User: What surface of the target does this binder cover?

Advisor: The target is Prp, a bacterial ribosomal processing cysteine protease. The binder, a nanobody, covers one face of a helix and the strands and loops beside it.

User: Here is the target sequence: MIDIQFQSEGSNIMSVTITGHADAGPYGYDIVCSAVSALSIGTVNSLSEIAEIHLDVNSAEESGGYLKFTIPTDITQKQMETSQILLKSLQLSLNSIEEEYSEYVNINSL

And here is the starting nanobody: QVQLQESGGGLVQPGGSLRLSCAASGSLFLIYIMGWYRQTPGNQRELVATIRSSGRTEYADSLKGRFTISRENAENTVYLQMNSLKPEDTAIYYCKYYTEFLGIEVLAYWGQGTQVTVSS

Predicted structure:
């Protein structure tokens, strides 16, 4: 099971937490791992490169099954707007994956 | 984009030492793995050593004890110290920069390679 949590302040997504296991699983689990890892790492890179923010990123490198990234509060309005577009794009994509692969993905929004 | 600049290869006698370096520049990731791979003609690239952004290292079993990977965080540079070199270590050594999550390699970049030749 891959667990995904979006944490918001008002209408702004402020952090994303993704947990799962890095070991090989059923074929459907491995497909979801490929999609989730590409989307989440791609979004972290896009936030840093396109929104030009200094993300707070935490990972469990030993297991490879935990990623959390947090949007800093001391950024410009333009940086926040760009960040929210990227994060909402991530959320839309992950929701679509959950719809198809609900036995492998669970998404919560707080 | 990530760009990798390798250096430190060359010709060395058996039993000698070399130190390879790889400098990463460009749009660097916050979480990354850097590593060294080597390749002989007609064969696939094989793992030599990796180092994570946390400093954790891994080595190919056959090379453990002779090769040491290390990192200098402020310069985004990794080093491969190669000691007790043997003719079988002759290869092109490539630097690799990537990330991994849920067992999946993401956004991999490779250097141009540096030749190491061990012969008398």
């Amino acid at each position: 099971m891959i667990d995904i949590q979006f944490q918001s302040e008002g209408s702004n997504i402020m952090s994303v937490t993704i947990t799962g296991h890095a070991d090989a699983g059923p074929y459907g689990y491995d497909i979801v791992c490929s999609a989730v890892s590409a989307l989440s790492i791609g979004t972290v890179n896009s936030l840093s490169e396109i929104a030009e923010i200094h993300l707070d990123v935490n990972s469990a490198e030993e297991s490879g099954g935990y990623l959390k990234f947090t949007i800093p509060t001391d950024i410009t309005q333009k940086q926040m707007e760009t960040s929210q577009i990227l994060l909402k794009s991530l959320q839309l994509s992950l929701n679509s994956i959950e719809e198809e692969y609900s036995e492998y993905v669970n998404i919560n929004s707080l | 984009q990530v760009q990798l600049q390798e250096s430190g290869g060359g010709l060395v006698q058996p039993g000698g030492s070399l130190r390879l370096s790889c400098a990463a520049s460009g749009s660097l990731f916050l979480i990354y793995i850097m590593g060294w791979y080597r390749q002989t003609p007609g064969n696939q690239r094989e793992l030599v050593a990796t180092i994570r952004s946390s400093g954790r290292t891994e080595y190919a079993d056959s090379l453990k004890g002779r090769f040491t990977i290390s990192r200098e965080n402020a310069e985004n540079t990794v080093y491969l110290q190669m000691n007790s070199l043997k003719p079988e270590d002759t290869a092109i050594y490539y630097c690799k920069y990537y990330t991994e999550f849920l067992g999946i390699e993401v956004l991999a970049y490779w250097g141009q390679g540096t030749q190491v030749t061990v012969s008398s």

How should I read the positions and outcomes?

Advisor: Numbering runs sequentially along each chain, without an antibody numbering scheme. Every structure and every gain, loss or tie is a computational estimate, not a measurement. Each variant is built on the current lead and compared with it.

User: How does the variant with S to P at position 27 fare?

Advisor: It is predicted to fare about equally. The binder's S27, in CDR1, hydrogen bonds to target E49. Proline keeps the contact but loses the bond, which suggests that the bond adds little. The starting design remains the lead.

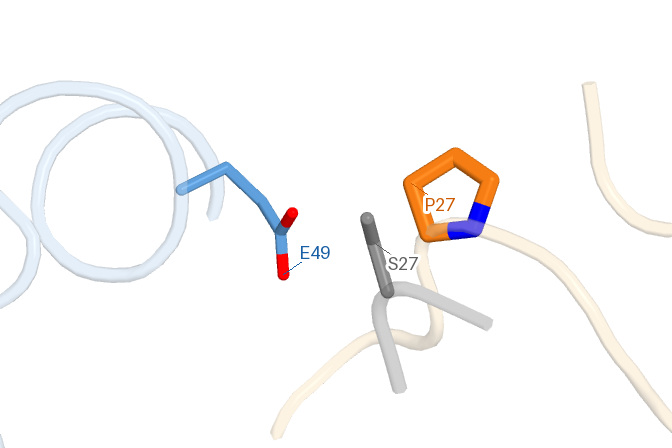
S to P at position 27 beside target E49, with the old side chain gray, the new one orange and target residues blue. These views use one predicted model apiece and draw its polar contacts as dashes; the description keeps to bonds found in a majority of the models.

User: Would F to L at position 101, with G to T at 103, make the binder better?

Advisor: Probably not; it looks far worse and is dropped. In CDR3, F101 nestles among target I18, S37, I41, G64, G65, Y66 and L67, while G103 grazes A22 and G64. The variant has no reliable placement. Leucine may underfill the pocket, or threonine may crowd the loop.

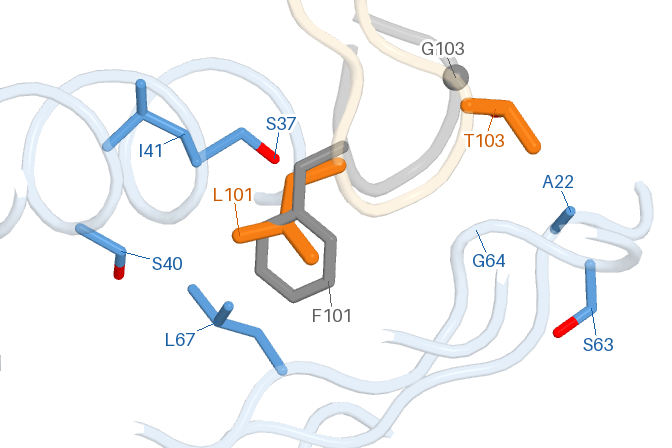
F to L at 101 and G to T at 103, with target A22, S37, I41, G64 and L67.

User: Could F to T at position 29 cost the binder some grip?

Advisor: No, the predicted grip stays about as before, and the lead stands. The CDR1 ring rests on target N45, whereas threonine finds no lasting partner. The binder's L107 meanwhile settles against target I41. The ring appears dispensable here.

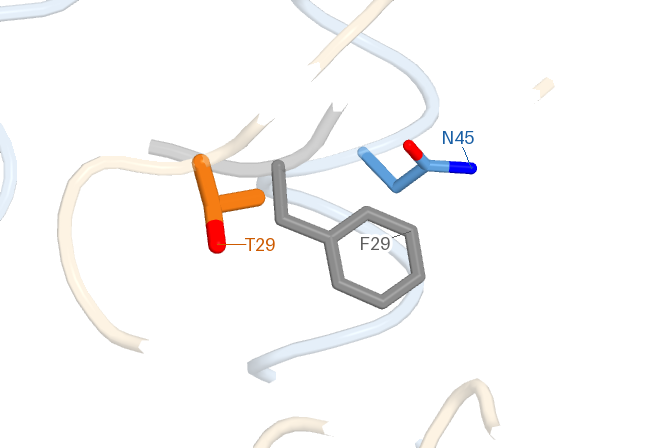
F to T at 29, beside target N45.

User: Tell me if F to Y at position 101, with L to Y at 102, compromises binding.

Advisor: Yes, predicted binding suffers badly, so neither edit stays. The binder's L102 lies against target G20, C33 and V36, and its backbone hydrogen bonds to that of G64. With both tyrosines, no convincing complex emerges. Added bulk and hydroxyls may not suit these snug, largely nonpolar sites.

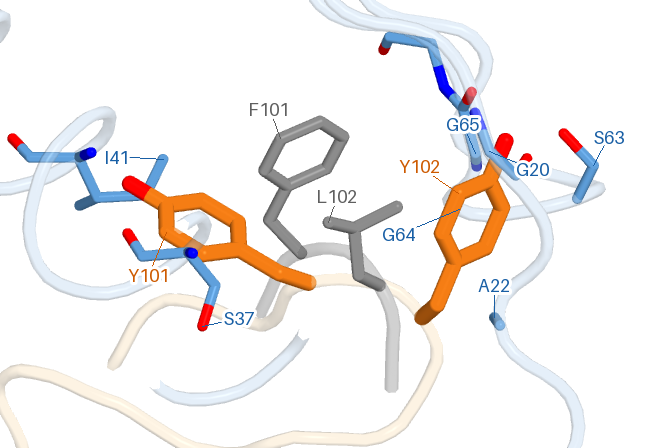
The tyrosine edits at 101 and 102, overlaid on the earlier pose near target G20, S37, I41 and G64.

User: How does R to S at position 56, with G to V at 103, compare with the current lead?

Advisor: It is predicted to fare much worse and is set aside. R56, in CDR2, originally touches target E62, but the variant's position is uncertain. Valine could strain a turn that needs glycine's flexibility, though losing arginine may also matter.

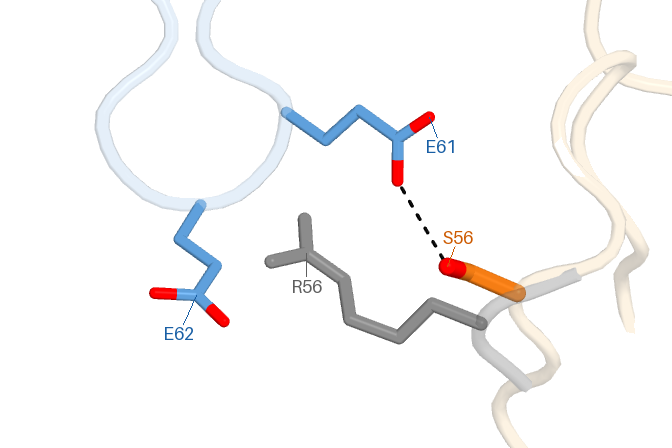
R to S at 56, with target E61 and E62.

User: Would L to G at position 102 be an improvement?

Advisor: Probably not; it looks far worse, and leucine stays. No dependable binding arrangement remains. Glycine could still form the backbone bond to target G64, so the likely problem is losing the side chain against C33 and V36, perhaps along with a floppier loop.

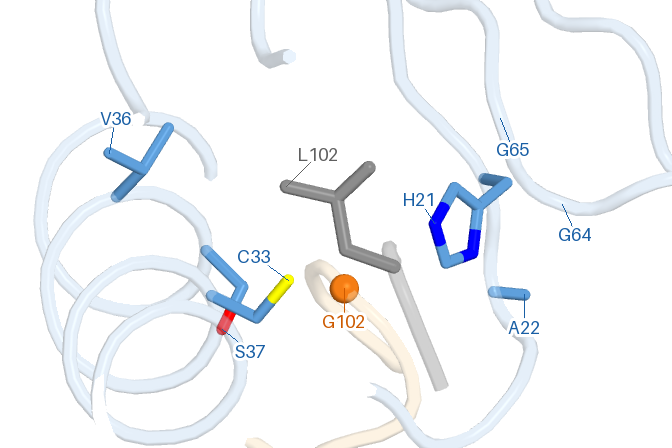
L to G at 102, overlaid on the earlier pose near target C33, V36 and G64.

User: Could R to T at position 56, with I to S at 104, loosen the grip?

Advisor: No, the modelled grip is about the same, and the lead is unchanged. T56 trades the contact with target E62 for a hydrogen bond to E61. In CDR3, I104 covers target C33, S34 and S37, whereas serine hydrogen bonds to S34, including its backbone. Binder L30 also reaches target V44, and F101's backbone bonds to S37. The new contacts may simply offset the lost packing.

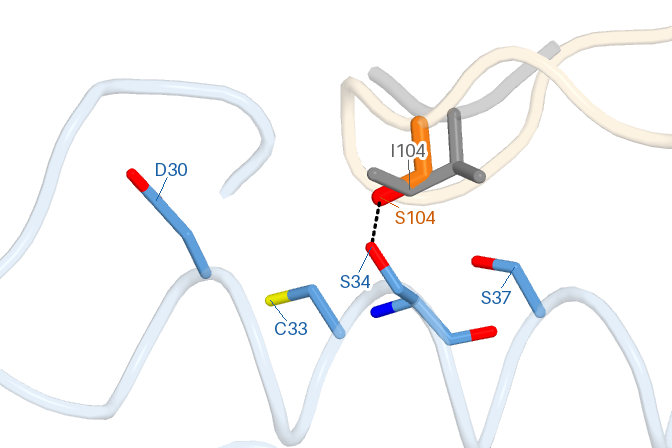
I to S at 104, with target C33, S34 and S37.

User: Tell me if R to T at position 56, with L to F at 107, compromises binding.

Advisor: It doesn't; it is predicted to strengthen it, and this becomes the current lead. T56 again bonds to target E61, and F101's backbone to S37. In CDR3, L107 only brushes target I41 and N45, but phenylalanine lies against I41 and G42. A ring plausibly suits the flat patch that glycine leaves on a helix, although neither edit is tested alone.

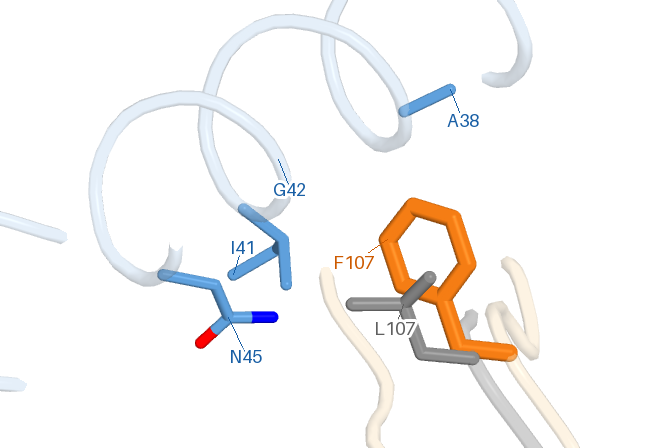
L to F at 107, with target A38, I41, G42 and N45.

User: How does F to Y at position 101 fare by itself?

Advisor: Far worse in the prediction, so phenylalanine stays. One added hydroxyl leaves the binder without a credible placement. The pocket lined by target I18, I41 and L67 probably lacks the room or a polar partner for it.

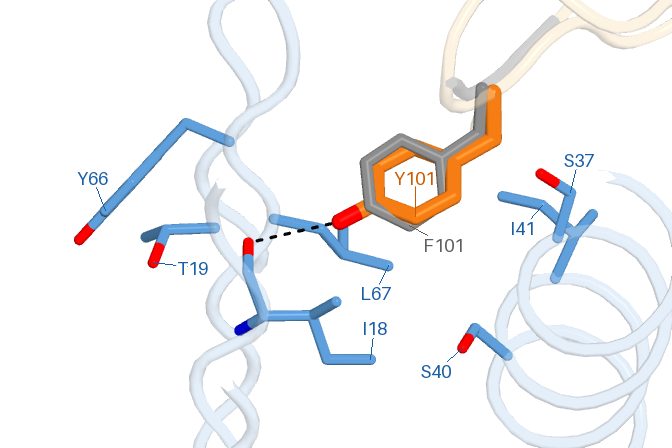
F to Y at 101, with target I18, S37, I41, Y66 and L67.

User: Would I to L at position 31 make the binder better?

Advisor: Probably not; it looks unchanged and is not adopted. Both side chains reach from CDR1 to target V57, so this hydrophobic contact seems to accept either shape.

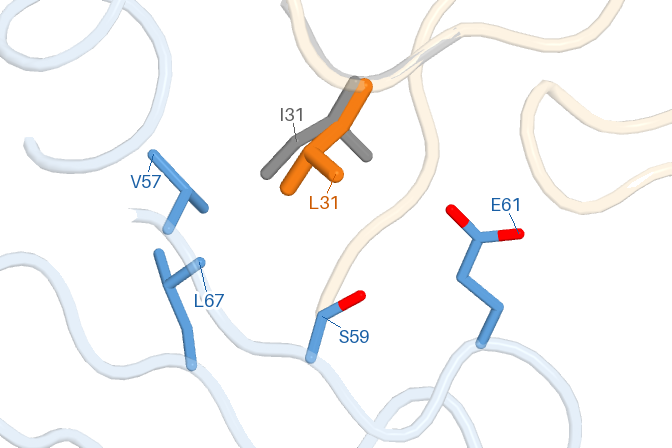
I to L at 31, with target V57, S59, E61 and L67.

User: Could I to L at position 104 cost some grip?

Advisor: Yes, the predicted grip loosens sharply, and the lead stands. Leucine keeps target C33 and S34 but loses S37. That hardly explains so large a drop, since the earlier serine variant also gives up S37. Leucine's branching, farther from the backbone, may fit poorly against the helix.

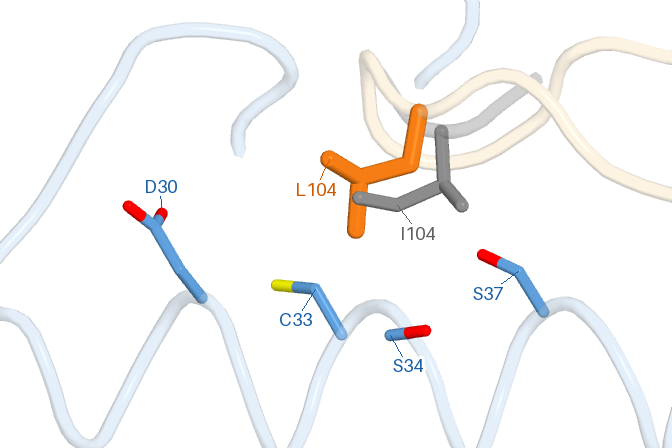
I to L at 104, with target D30, C33, S34 and S37.

User: Tell me if S to D at position 54, with F to V at 101, compromises binding.

Advisor: Yes, severely according to the prediction, and both are discarded. In CDR2, S54 hydrogen bonds to target E61; aspartate loses that contact, possibly through charge repulsion, and T56 loses its bond too. V101 retains only target S37 and I41, while L102 shifts from C33 toward I18 and T19. An underfilled pocket could be as responsible as the added charge.

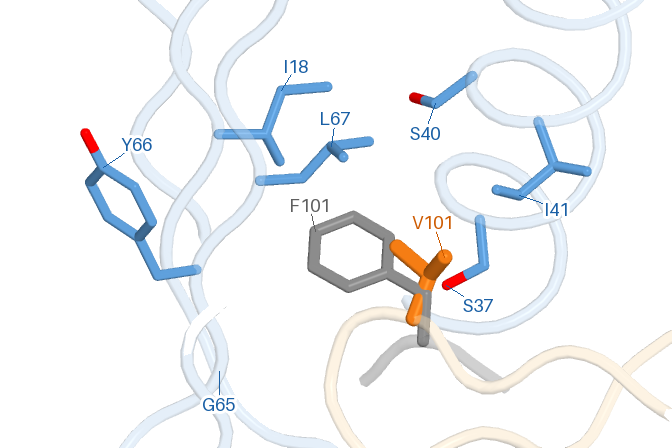
F to V at 101, with target I18, S37, I41, Y66 and L67.

User: How does V to I at position 106 compare?

Advisor: It is predicted to fare about equally, so valine stays. This CDR3 residue sits on target S37, A38 and I41. Isoleucine gives up A38, while binder I104 loses S37 and L30 loses S48. The extra carbon seems to buy nothing.

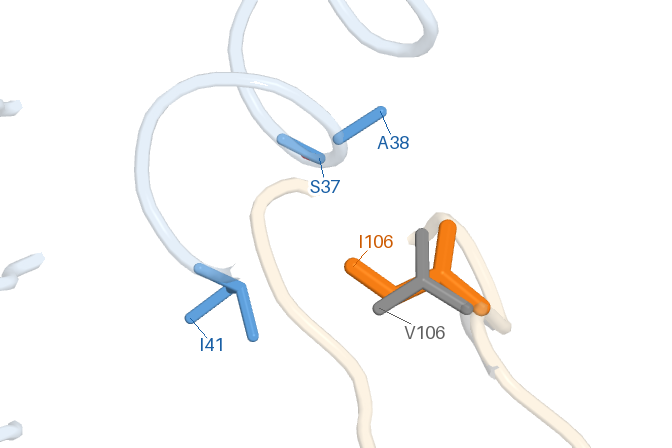
V to I at 106, with target S37, A38 and I41.

User: Would I to S at position 104, with A to P at 108, make the binder better?

Advisor: Probably, yes; the prediction improves, making this the current lead. S104 replaces the broader packing with contact at target S34 and a hydrogen bond to its backbone. Neither residue at 108 holds steadily to the target. Proline might stiffen CDR3, but its share of the gain cannot be separated from serine's.

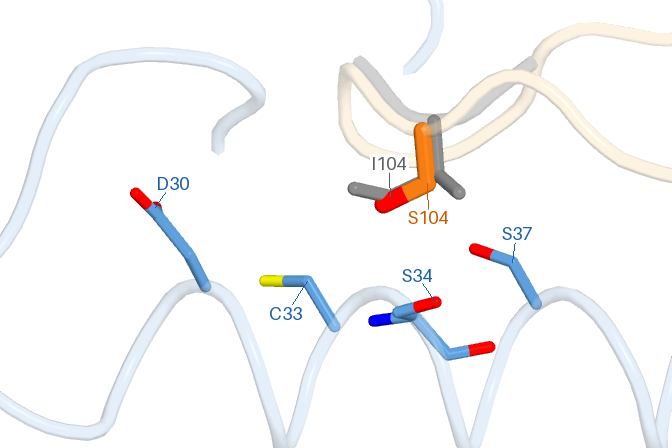
I to S at 104, with target D30, C33, S34 and S37.

User: Could L to F at position 30, with S to I at 104, weaken the grip?

Advisor: Yes, the modelled grip loosens, and the lead is kept. In CDR1, F30 adds target V44 and V57 to leucine's S48 and L55. I104 regains C33 and S37 but forfeits the hydrogen bond to S34. Elsewhere, some contacts appear, while R52 leaves target E61 and V106 leaves A38. The larger residues may nudge the binder out of position.

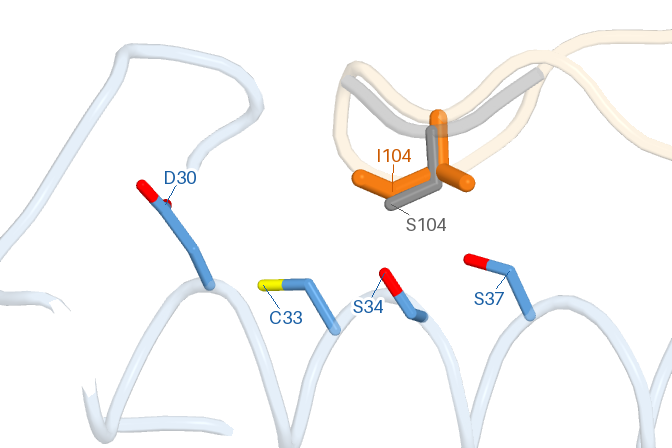
S to I at 104, with target D30, C33, S34 and S37.

User: Tell me if F to A at position 29, with R to Y at 52, compromises binding.

Advisor: Yes, predicted binding is weaker, so neither is kept. A29 scarcely reaches target N45. In CDR2, Y52 still touches target E61 but lacks arginine's complementary charge. Binder S53 gains a backbone bond to E61, while F107 loses A38. Since threonine is tolerated at 29 earlier, losing the charge is a plausible but unproven cause.

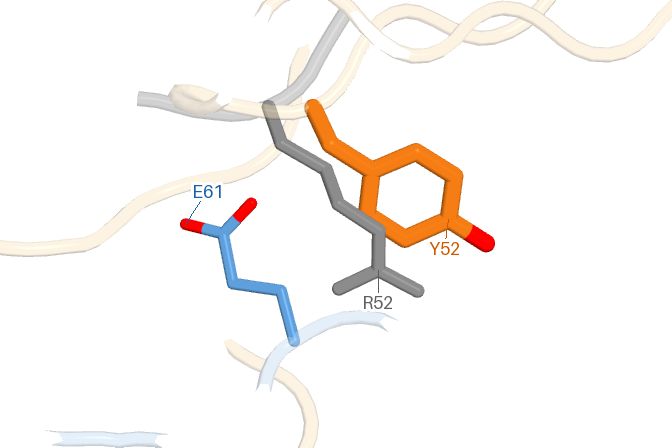
R to Y at 52, beside target E61.

User: How does R to K at position 52, with G to P at 103, fare?

Advisor: It is predicted to fare far worse and is dropped. R52's contact with target E61 and G103's light touch on A22 and G64 give way to an unresolved placement. Lysine preserves the charge, so proline distorting the turn seems the likelier cause.

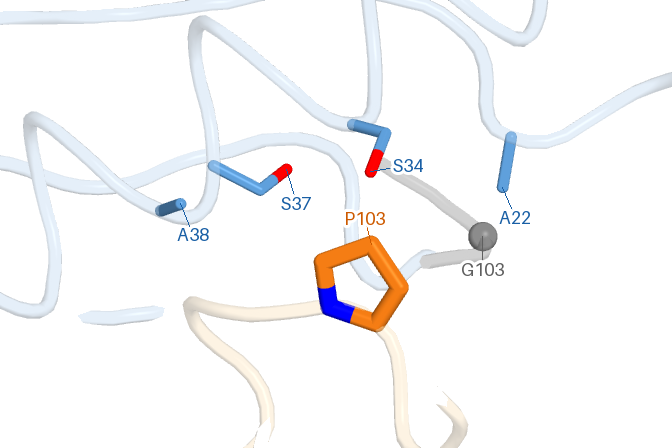
G to P at 103, overlaid on the earlier pose near target A22, S34, S37 and A38.

User: Would T to S at position 99 make the binder better?

Advisor: Probably, yes; it is predicted to improve and becomes the current lead. T99, in CDR3, presses on target I41, whereas serine only skims it. The contacts don't explain the gain, though removing a methyl group might let neighbouring residues settle.

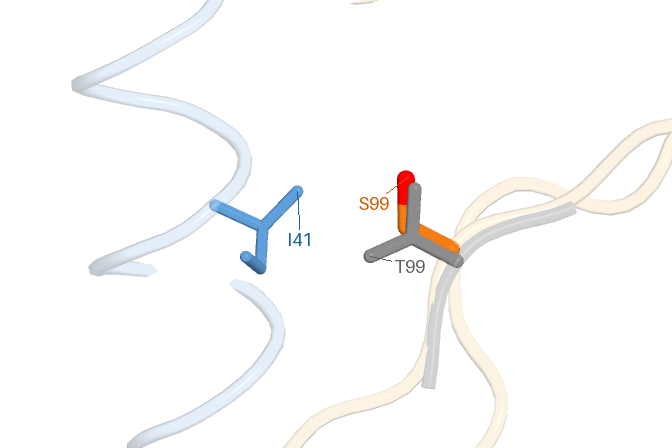
T to S at 99, beside target I41.

User: Which design is best overall?

Advisor: That latest variant, which is predicted to be far better than the start, with a confidently modelled interface. It carries T56, S99, S104, F107 and P108.

Its sequence is: QVQLQESGGGLVQPGGSLRLSCAASGSLFLIYIMGWYRQTPGNQRELVATIRSSGTTEYADSLKGRFTISRENAENTVYLQMNSLKPEDTAIYYCKYYSEFLGSEVFPYWGQGTQVTVSS

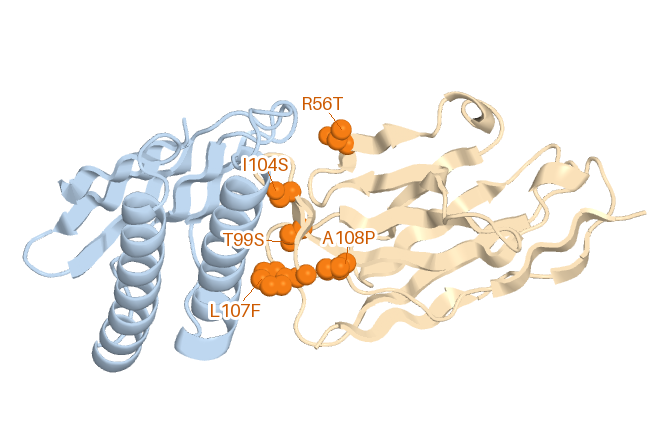
The final complex, with the target pale blue, the binder pale orange and side chains that differ from the start as orange spheres.

User: What does this target want from a binder?

Advisor: The predictions favor an interface carried by CDR3: phenylalanine at 101 in the pocket of target I18, I41 and L67, and leucine at 102 against C33 and V36. Along the target helix, they favor serine at 104 bonding to S34, valine or isoleucine at 106, and phenylalanine at 107 over I41 and G42. Serine at 99 helps, while T56 and P108 are supported only in combination with other edits.

Around that core, the favored design has aliphatic residues at 30 and 31 facing target L55 and V57, with R52 and S54 meeting E61. Positions 27 and 29 look more forgiving.

The predictions argue most directly against tyrosine at 101, glycine at 102 and leucine at 104. Shrinking F101, replacing G103 or putting a negative charge near target E61 also looks risky, although those edits appear only in pairs.